The starting design is a nanobody set against an ATP-binding protein from Candidatus Woesearchaeota.

Target sequence: METLHQKSPSKMEIFTAIQVCYELNEDNRKREFAGLIGAMKRLRLTKGIILTYDQEDELKIGGKPVVIKPVWKWLVECSHNQ

Starting nanobody: QVQLVESGGGLVQPGGSLRLSCAASGIIFSTYSIGWYRQAPGKQRELVARSLDDGSTFYADSVKGRFTISRDNDKSTVYLQMNSLKPEDTAVYYCNIRNIDWETLDLDYSWGQGTQVTVSS

The predicted pose of the binder on its target:
Amino acid sequence: METLHQKSPSKMEIFTAIQVCYELNEDNRKREFAGLIGAMKRLRLTKGIILTYDQEDELKIGGKPVVIKPVWKWLVECSHNQ
Amino acid sequence: QVQLVESGGGLVQPGGSLRLSCAASGIIFSTYSIGWYRQAPGKQRELVARSLDDGSTFYADSVKGRFTISRDNDKSTVYLQMNSLKPEDTAVYYCNIRNIDWETLDLDYSWGQGTQVTVSS
């Protein structure tokens, strides 16, 4: 599990925690969200993203947006400065 | 203690409309993110639409412009208006609550029993 808060190609996402997994499922959901939220707290980040193979969702946790998005879609959006 | 009851499914012709309802009890409804998912035979359950606790909404690309989610906090009910239905929309539709406590990381996570939507001539 990896967490990033670096400047991304999209300047609008400068302070976003990023978690990467293949799939969110019943077995890993708690761990993946715990990892993401832990990073957000430790680094005082206001946005989170979980990159997946093909899952998409949007949530709010503690008033902060958490987006679940396919890696391919995130990459396309970053290259087009969406 | 949380109960979610879906209704409004049925058989409809392509191009038709249906309105699904999900009545929730046992929660403080206005603080929860409520979503609609669907599952066709042999496929993974996929998100269709979500109503977040701040009133914003999210839609899967496949249903944007055709489906509208709304909520009535006074009735603890979320709705999915489905217009311009296609055979590809055939599935069991489930509503879901999800809340993750920021401080404790506790998950409130519950599904309804589902309602069948069939789009066929």
């Amino acid at each position: 599990m990896e967490t990033l808060h670096q400047k991304s190609p999209s300047k609008m996402e400068i302070f976003t925690a990023i978690q990467v997994c293949y799939e969110l499922n019943e077995d890993n959901r708690k761990r993946e969200f715990a990892g993401l939220i832990g990073a957000m707290k430790r680094l005082r980040l206001t946005k989170g993203i979980i990159l997946t193979y093909d899952q998409e969702d949007e949530l709010k946790i503690g008033g902060k947006p958490v987006v679940i998005k396919p890696v391919w879609k995130w990459l396309v959006e970053c290259s087009h400065n969406q | 203690q949380v109960q979610l009851v879906e209704s409004g499914g049925g058989l409809v012709q392509p191009g038709g409309s249906l309105r699904l309802s999900c009545a929730a009890s046992g929660i403080i409804f206005s603080t929860y993110s409520i979503g609609w998912y669907r599952q066709a035979p042999g496929k993974q359950r996929e998100l269709v639409a979500r109503s977040l606790d701040d009133g914003s909404t999210f839609y899967a690309d496949s249903v944007k412009g055709r489906f509208t989610i709304s909520r009535d906090n006074d009735k603890s009910t979320v709705y999915l208006q489905m217009n311009s239905l296609k055979p590809e929309d055939t599935a069991v539709y489930y509503c879901n609550i999800r809340n993750i406590d920021w401080e404790t990381l506790d998950l409130d996570y519950s599904w309804g029993q589902g309602t069948q939507v069939t789009v066929s001539s």

Residues are numbered sequentially along each chain, not by an antibody scheme. The nanobody's CDR3 lies against a helical face of the target, from Arg29 to Lys41. Its CDR2 and nearby framework cover the target's stretch from Glu56 to Lys60, which is mostly strand. All structures here are predicted, and every binding outcome is computed from them rather than measured. Each variant changes a nanobody residue in the current lead, initially the starting design, and is compared with that lead.

Q: CDR3's Leu105 rests against the target's Ala34 and Ile37. What happens with isoleucine in its place?

A: The change is predicted to be neutral, so the starting design stays. Isoleucine keeps those contacts and also reaches the target's Phe33. The two side chains match in size and hydrophobicity, which probably makes them interchangeable in this setting.

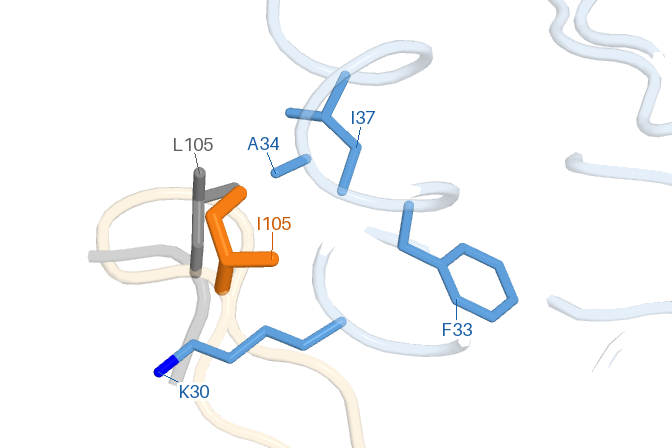
Isoleucine in place of Leu105 near the target's Lys30, Phe33, Ala34 and Ile37, with the old side chain gray, the new one orange and target residues blue. Only one of the repeated predictions is pictured each time, with dashes for its possible hydrogen bonds; only those that persist from model to model count as bonds in the text.

Q: Phe58 of CDR2 lies against the target's Glu56 and Glu58. How does tryptophan fare there?

A: It is expected to reduce affinity. The variant cannot be placed on the target with confidence, so its contacts are unknown. The larger double ring may fit poorly where phenylalanine lies.

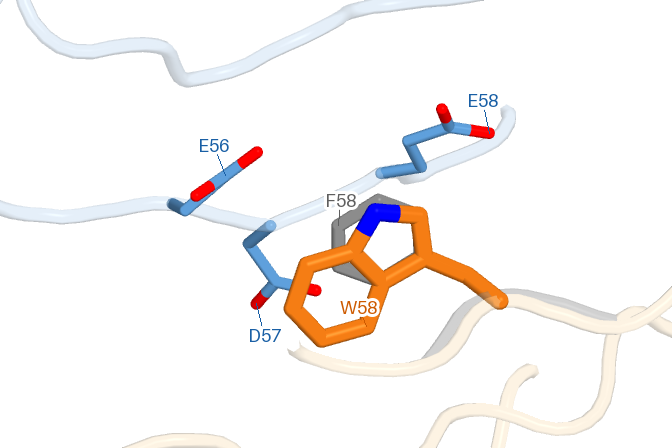
Tryptophan in place of Phe58, laid onto the earlier design's pose, by the target's Glu56, Asp57 and Glu58.

Q: Arg50 in CDR2 forms a salt bridge with the target's Asp57 and touches its Leu59. What about tyrosine in place of Arg50?

A: This is predicted to weaken binding, and no reliable pose emerges. Tyrosine has no positive charge to offer Asp57, so losing the salt bridge is a likely cause.

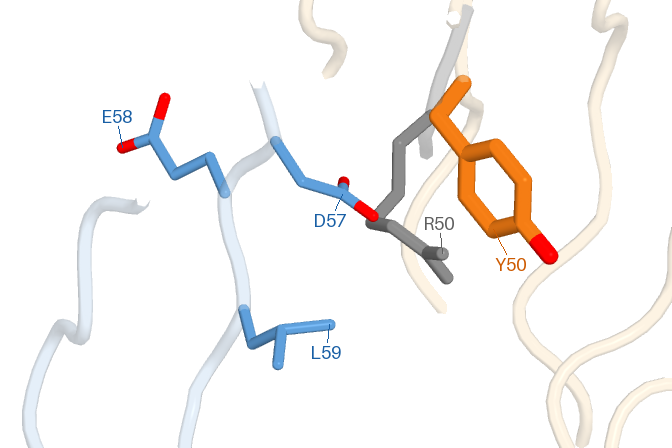
Tyrosine in place of Arg50, with the target's Asp57, Glu58 and Leu59.

Q: Glu103 in CDR3 only grazes the target's Lys41. What does aspartate do here?

A: It is predicted to boost binding greatly, and this variant becomes the current lead. Aspartate is just as marginal a partner for Lys41, while the nanobody's Arg50 now also rests against the target's Asp57. These contacts hardly explain so large a gain. Perhaps the shorter side chain, with the same charge, favors a helpful loop shape.

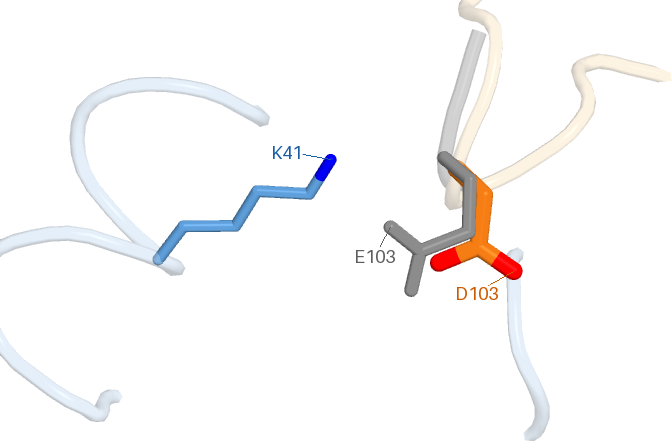
Aspartate in place of Glu103, near the target's Lys41.

Q: With Asp103 present, Leu105 still meets the target's Ala34 and Ile37. How does isoleucine in place of Leu105 fare now?

A: This time it is predicted to be strongly deleterious. Isoleucine touches the same residues as leucine, so the contacts give no explanation. Its branch close to the backbone may suit the Asp103 loop less well than the original one. A change that looks harmless in one design needs checking again in another.

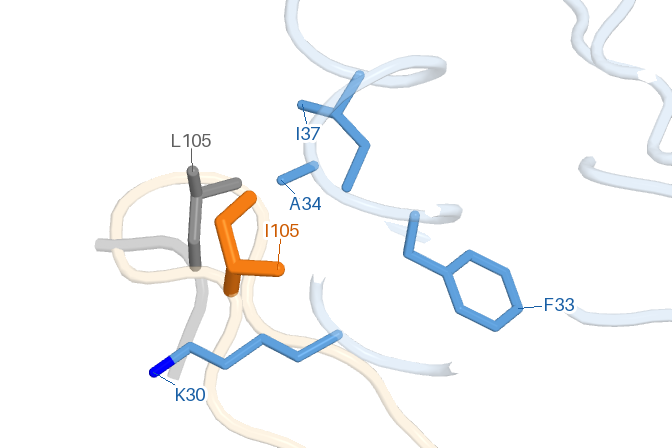
Isoleucine in place of Leu105, beside the target's Lys30, Phe33, Ala34 and Ile37.

Q: Tyr109 of CDR3 leans on the target's Arg29. What follows from putting isoleucine there?

A: Affinity is expected to be sharply reduced, and the model finds no convincing placement. An aromatic ring can lie flat against arginine's charged group, an arrangement that isoleucine presumably cannot reproduce.

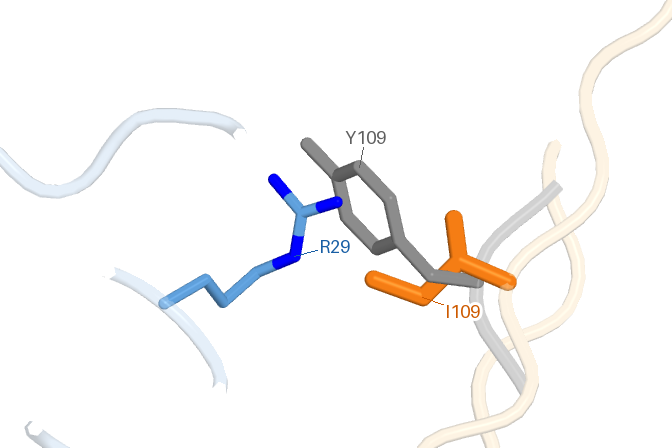
Isoleucine in place of Tyr109, with the target's Arg29.

Q: In the current lead, Phe58 spans the target's Glu56, Asp57 and Glu58. What about histidine in place of Phe58?

A: Histidine is predicted to diminish binding greatly, leaving the pose uncertain. It is smaller and more polar than phenylalanine. Since tryptophan also fared worse, the site seems to favor a nonpolar ring of phenylalanine's size, despite its acidic surroundings.

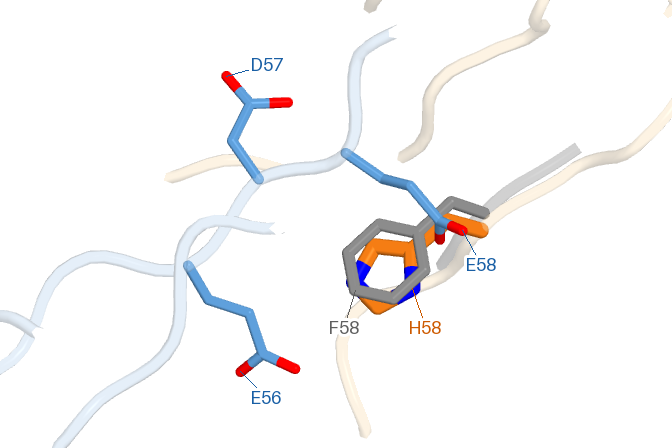
Histidine in place of Phe58, alongside the target's Glu56, Asp57 and Glu58.

Q: What if arginine takes the place of Leu105, against the target's Ala34 and Ile37?

A: The change is predicted to weaken binding. Arginine keeps both contacts and hydrogen-bonds to the Ala34 backbone, but brings its positive charge near the target's Lys41. Elsewhere, the nanobody's Arg98 gains a hydrogen bond to the backbone of the target's Glu58, while its Leu47 and Arg50 part from the target's Glu56 and Leu59, respectively. Repulsion and lost packing may outweigh the new bonds.

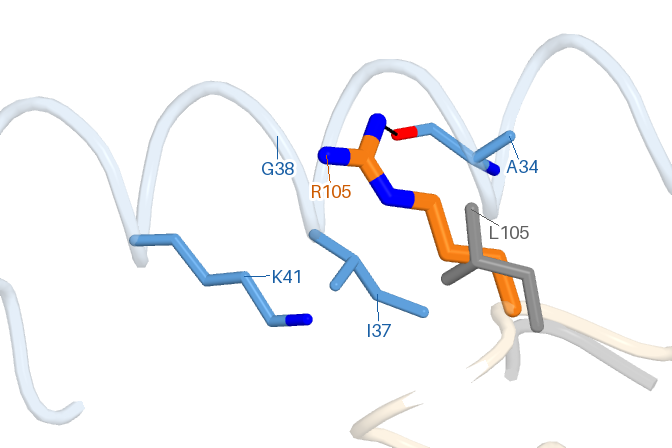
Arginine in place of Leu105, with the target's Ala34, Ile37, Gly38 and Lys41.

Q: Trp102 in CDR3 nestles among the target's Ile37, Met40, Lys41, Ile61, Gly62 and Lys64, with a backbone hydrogen bond to Lys41. How does phenylalanine compare?

A: It is predicted to be highly deleterious, and no trustworthy pose is found. Tryptophan bridges the target's helix and strand, and a single ring probably leaves too much of that space empty.

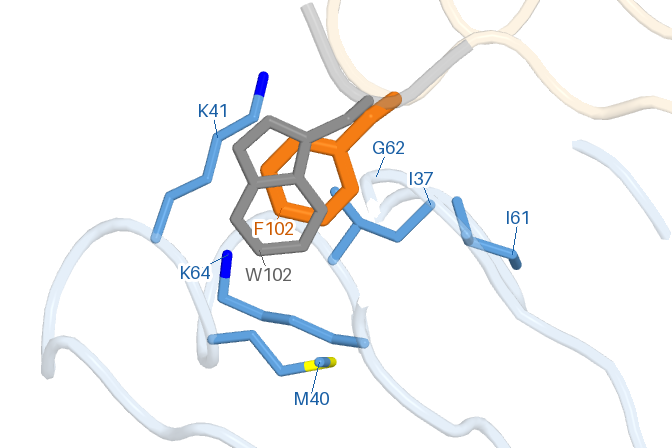
Phenylalanine in place of Trp102, amid the target's Ile37, Met40, Lys41, Ile61, Gly62 and Lys64.

Q: Leu52 of CDR2 sits against the target's Leu59 and Lys60. What is the effect of phenylalanine in its place?

A: The swap is expected to reduce affinity. The ring keeps those partners and adds the target's Glu58. The nanobody's Tyr37 gains packing with the target's Asp57, its Gln44 hydrogen-bonds to the target's Asp54, and its Leu47 shifts from the target's Glu56 to Glu58. Meanwhile its Arg50 loses packing against Asp57 and Leu59. The extra bulk may nudge the whole strand-facing surface into a poorer fit.

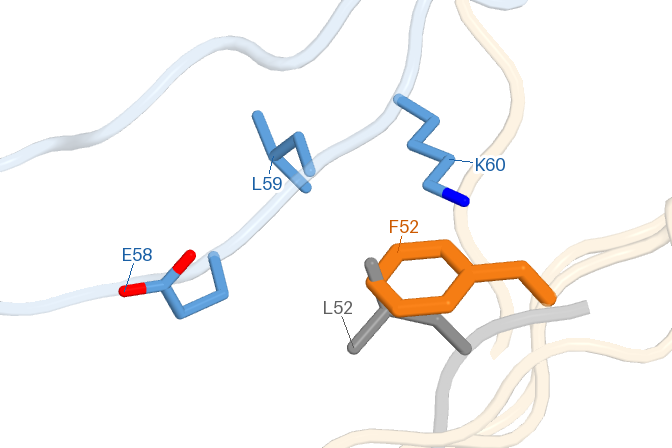
Phenylalanine in place of Leu52, next to the target's Glu58, Leu59 and Lys60.

Q: Tyr109 rests on the target's positively charged Arg29. What happens with glutamate in place of Tyr109?

A: Binding is predicted to weaken greatly. Glutamate makes no consistent contact with the target. The nanobody's Asp106 gains a salt bridge to the target's Lys30 and its Tyr37 settles against the target's Asp57, but its Leu47 loses the target's Glu56, and its Arg50 loses packing with Asp57 and Leu59. An opposite charge apparently does not replace the ring.

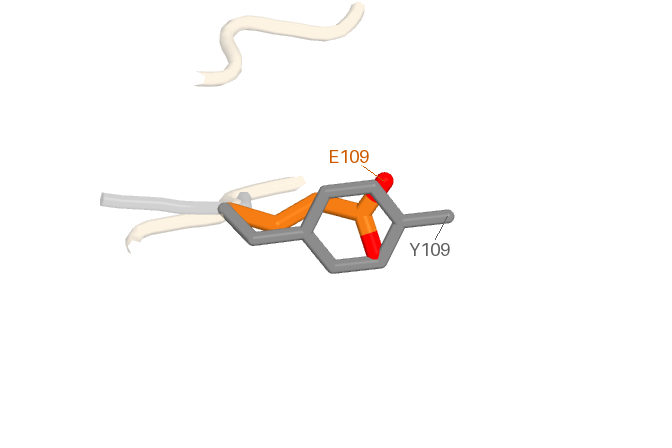
Glutamate in place of Tyr109, with the old binder laid onto the new pose and no target residue close enough to draw.

Q: What about tyrosine in place of Trp102, in the pocket between the target's Ile37, Met40 and Lys41 and its Ile61, Gly62 and Lys64?

A: Tyrosine is predicted to diminish binding severely, and the complex cannot be modelled with confidence. Together with the phenylalanine result, this suggests that the pocket needs tryptophan's size and shape, and that aromatic character alone is insufficient.

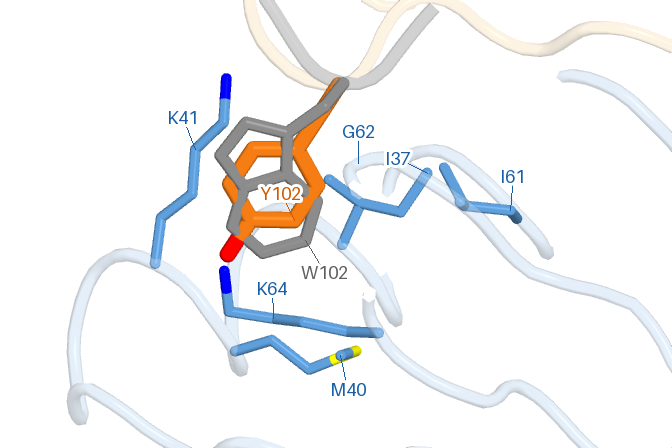
Tyrosine in place of Trp102, among the target's Ile37, Met40, Lys41, Ile61, Gly62 and Lys64.

Q: How does glutamine fare in place of Tyr109, the residue lying against the target's Arg29?

A: A large reduction in affinity is expected, with no dependable pose. Hydrophobic, acidic and neutral polar replacements have all fared much worse here. None has an aromatic ring, which is likely what pairs best with Arg29.

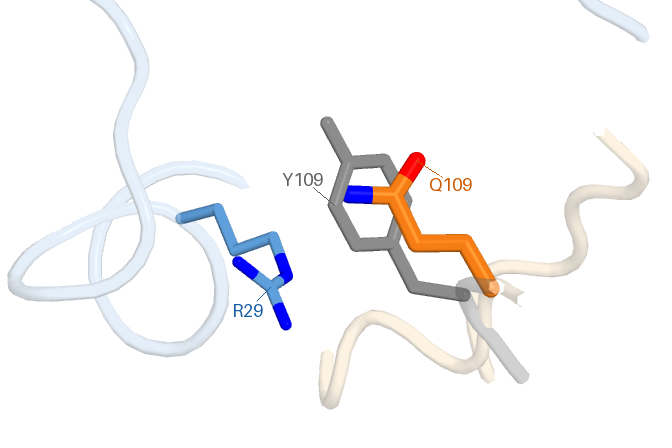
Glutamine in place of Tyr109, laid onto the earlier design's pose, near the target's Arg29.

Q: Leu107 in CDR3 also touches the target's Arg29. What does tryptophan do at this position?

A: It is predicted to be deleterious. Tryptophan retains Arg29 and reaches the target's Phe33, so lost contacts do not account for the result. The large ring may crowd the loop.

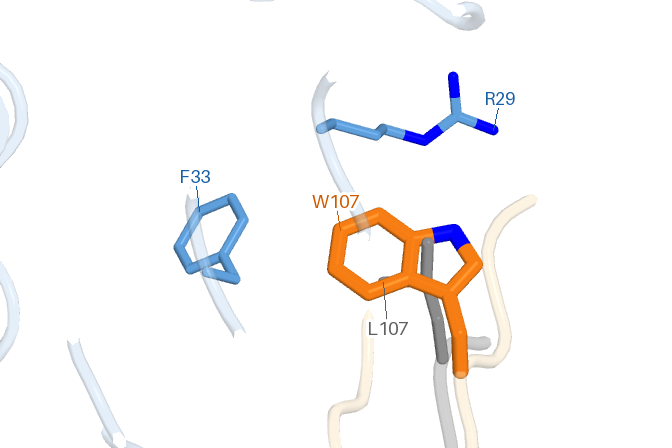
Tryptophan in place of Leu107, with the target's Arg29 and Phe33.

Q: Ile100 of CDR3 meets the target's Phe33, Ile37 and Ile61. What about phenylalanine in its place?

A: Phenylalanine is predicted to weaken binding substantially, and the variant's position on the target is unresolved. The patch is hydrophobic, but it may be too snug for a rigid ring.

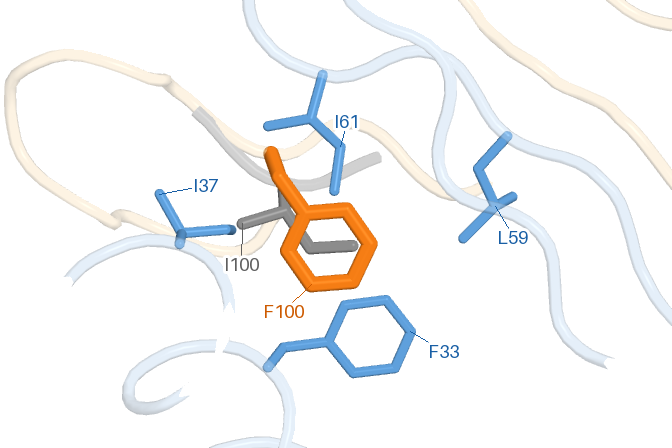
Phenylalanine in place of Ile100, by the target's Phe33, Ile37, Leu59 and Ile61.

Q: Arg98 in CDR3 forms a salt bridge with the target's Asp57 and touches its Leu59. What happens with valine in place of Arg98?

A: Valine is expected to enhance affinity greatly, and the variant becomes the current lead. The salt bridge goes, while the Leu59 contact stays. The nanobody's Arg50 still pairs with Asp57, so a second arginine may have been dispensable, and a compact hydrophobic side chain probably suits Leu59 better. In the starting design, Arg98 also lay near the target's Arg29, so relief of repulsion may contribute.

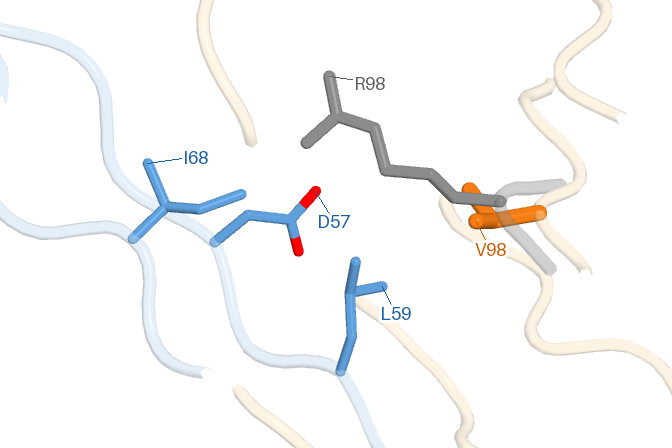
Valine in place of Arg98, with the target's Asp57, Leu59 and Ile68.

The best design overall carries aspartate in place of Glu103 and valine in place of Arg98. Its interface is modelled with confidence, and it is predicted to bind far more strongly than the starting design.

Final nanobody: QVQLVESGGGLVQPGGSLRLSCAASGIIFSTYSIGWYRQAPGKQRELVARSLDDGSTFYADSVKGRFTISRDNDKSTVYLQMNSLKPEDTAVYYCNIVNIDWDTLDLDYSWGQGTQVTVSS

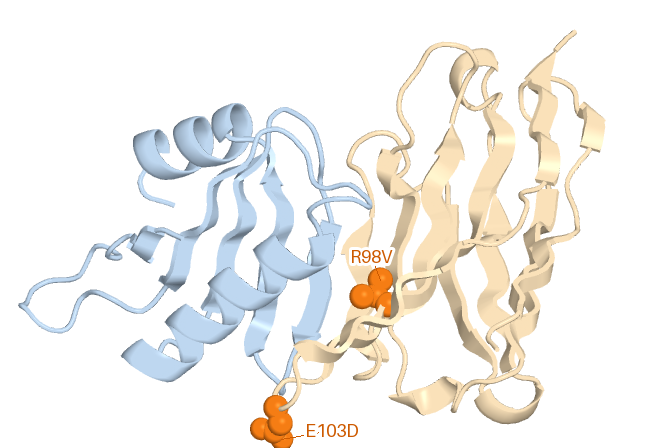
The whole final complex, with the target pale blue, the binder pale orange and the side chains that differ from the start as orange spheres.

Against the target's helix, the predictions favor closely fitted side chains on the nanobody: tryptophan at 102 between helix and strand, isoleucine at 100 against Phe33 and Ile61, and leucine at 105 against Ala34 and Ile37. They favor tyrosine at 109 and leucine at 107 beside the target's Arg29, and aspartate over glutamate at 103.

Along the target's strand, they favor arginine at nanobody position 50 for Asp57, valine at 98 and leucine at 52 for Leu59, and phenylalanine at 58 across Glu56 to Glu58. The modelled interface also keeps untested polar links from the nanobody's Tyr37, Asp54 and Asp61 to the target's Asp57, Lys60 and Lys73, respectively.

The predictions disfavor extra bulk at nanobody positions 52, 58, 100 and 107, smaller rings at 58 and 102, and losing the ring at 109 or the arginine at 50. They also argue against arginine at 98 or 105, and against isoleucine at 105 once Asp103 is present.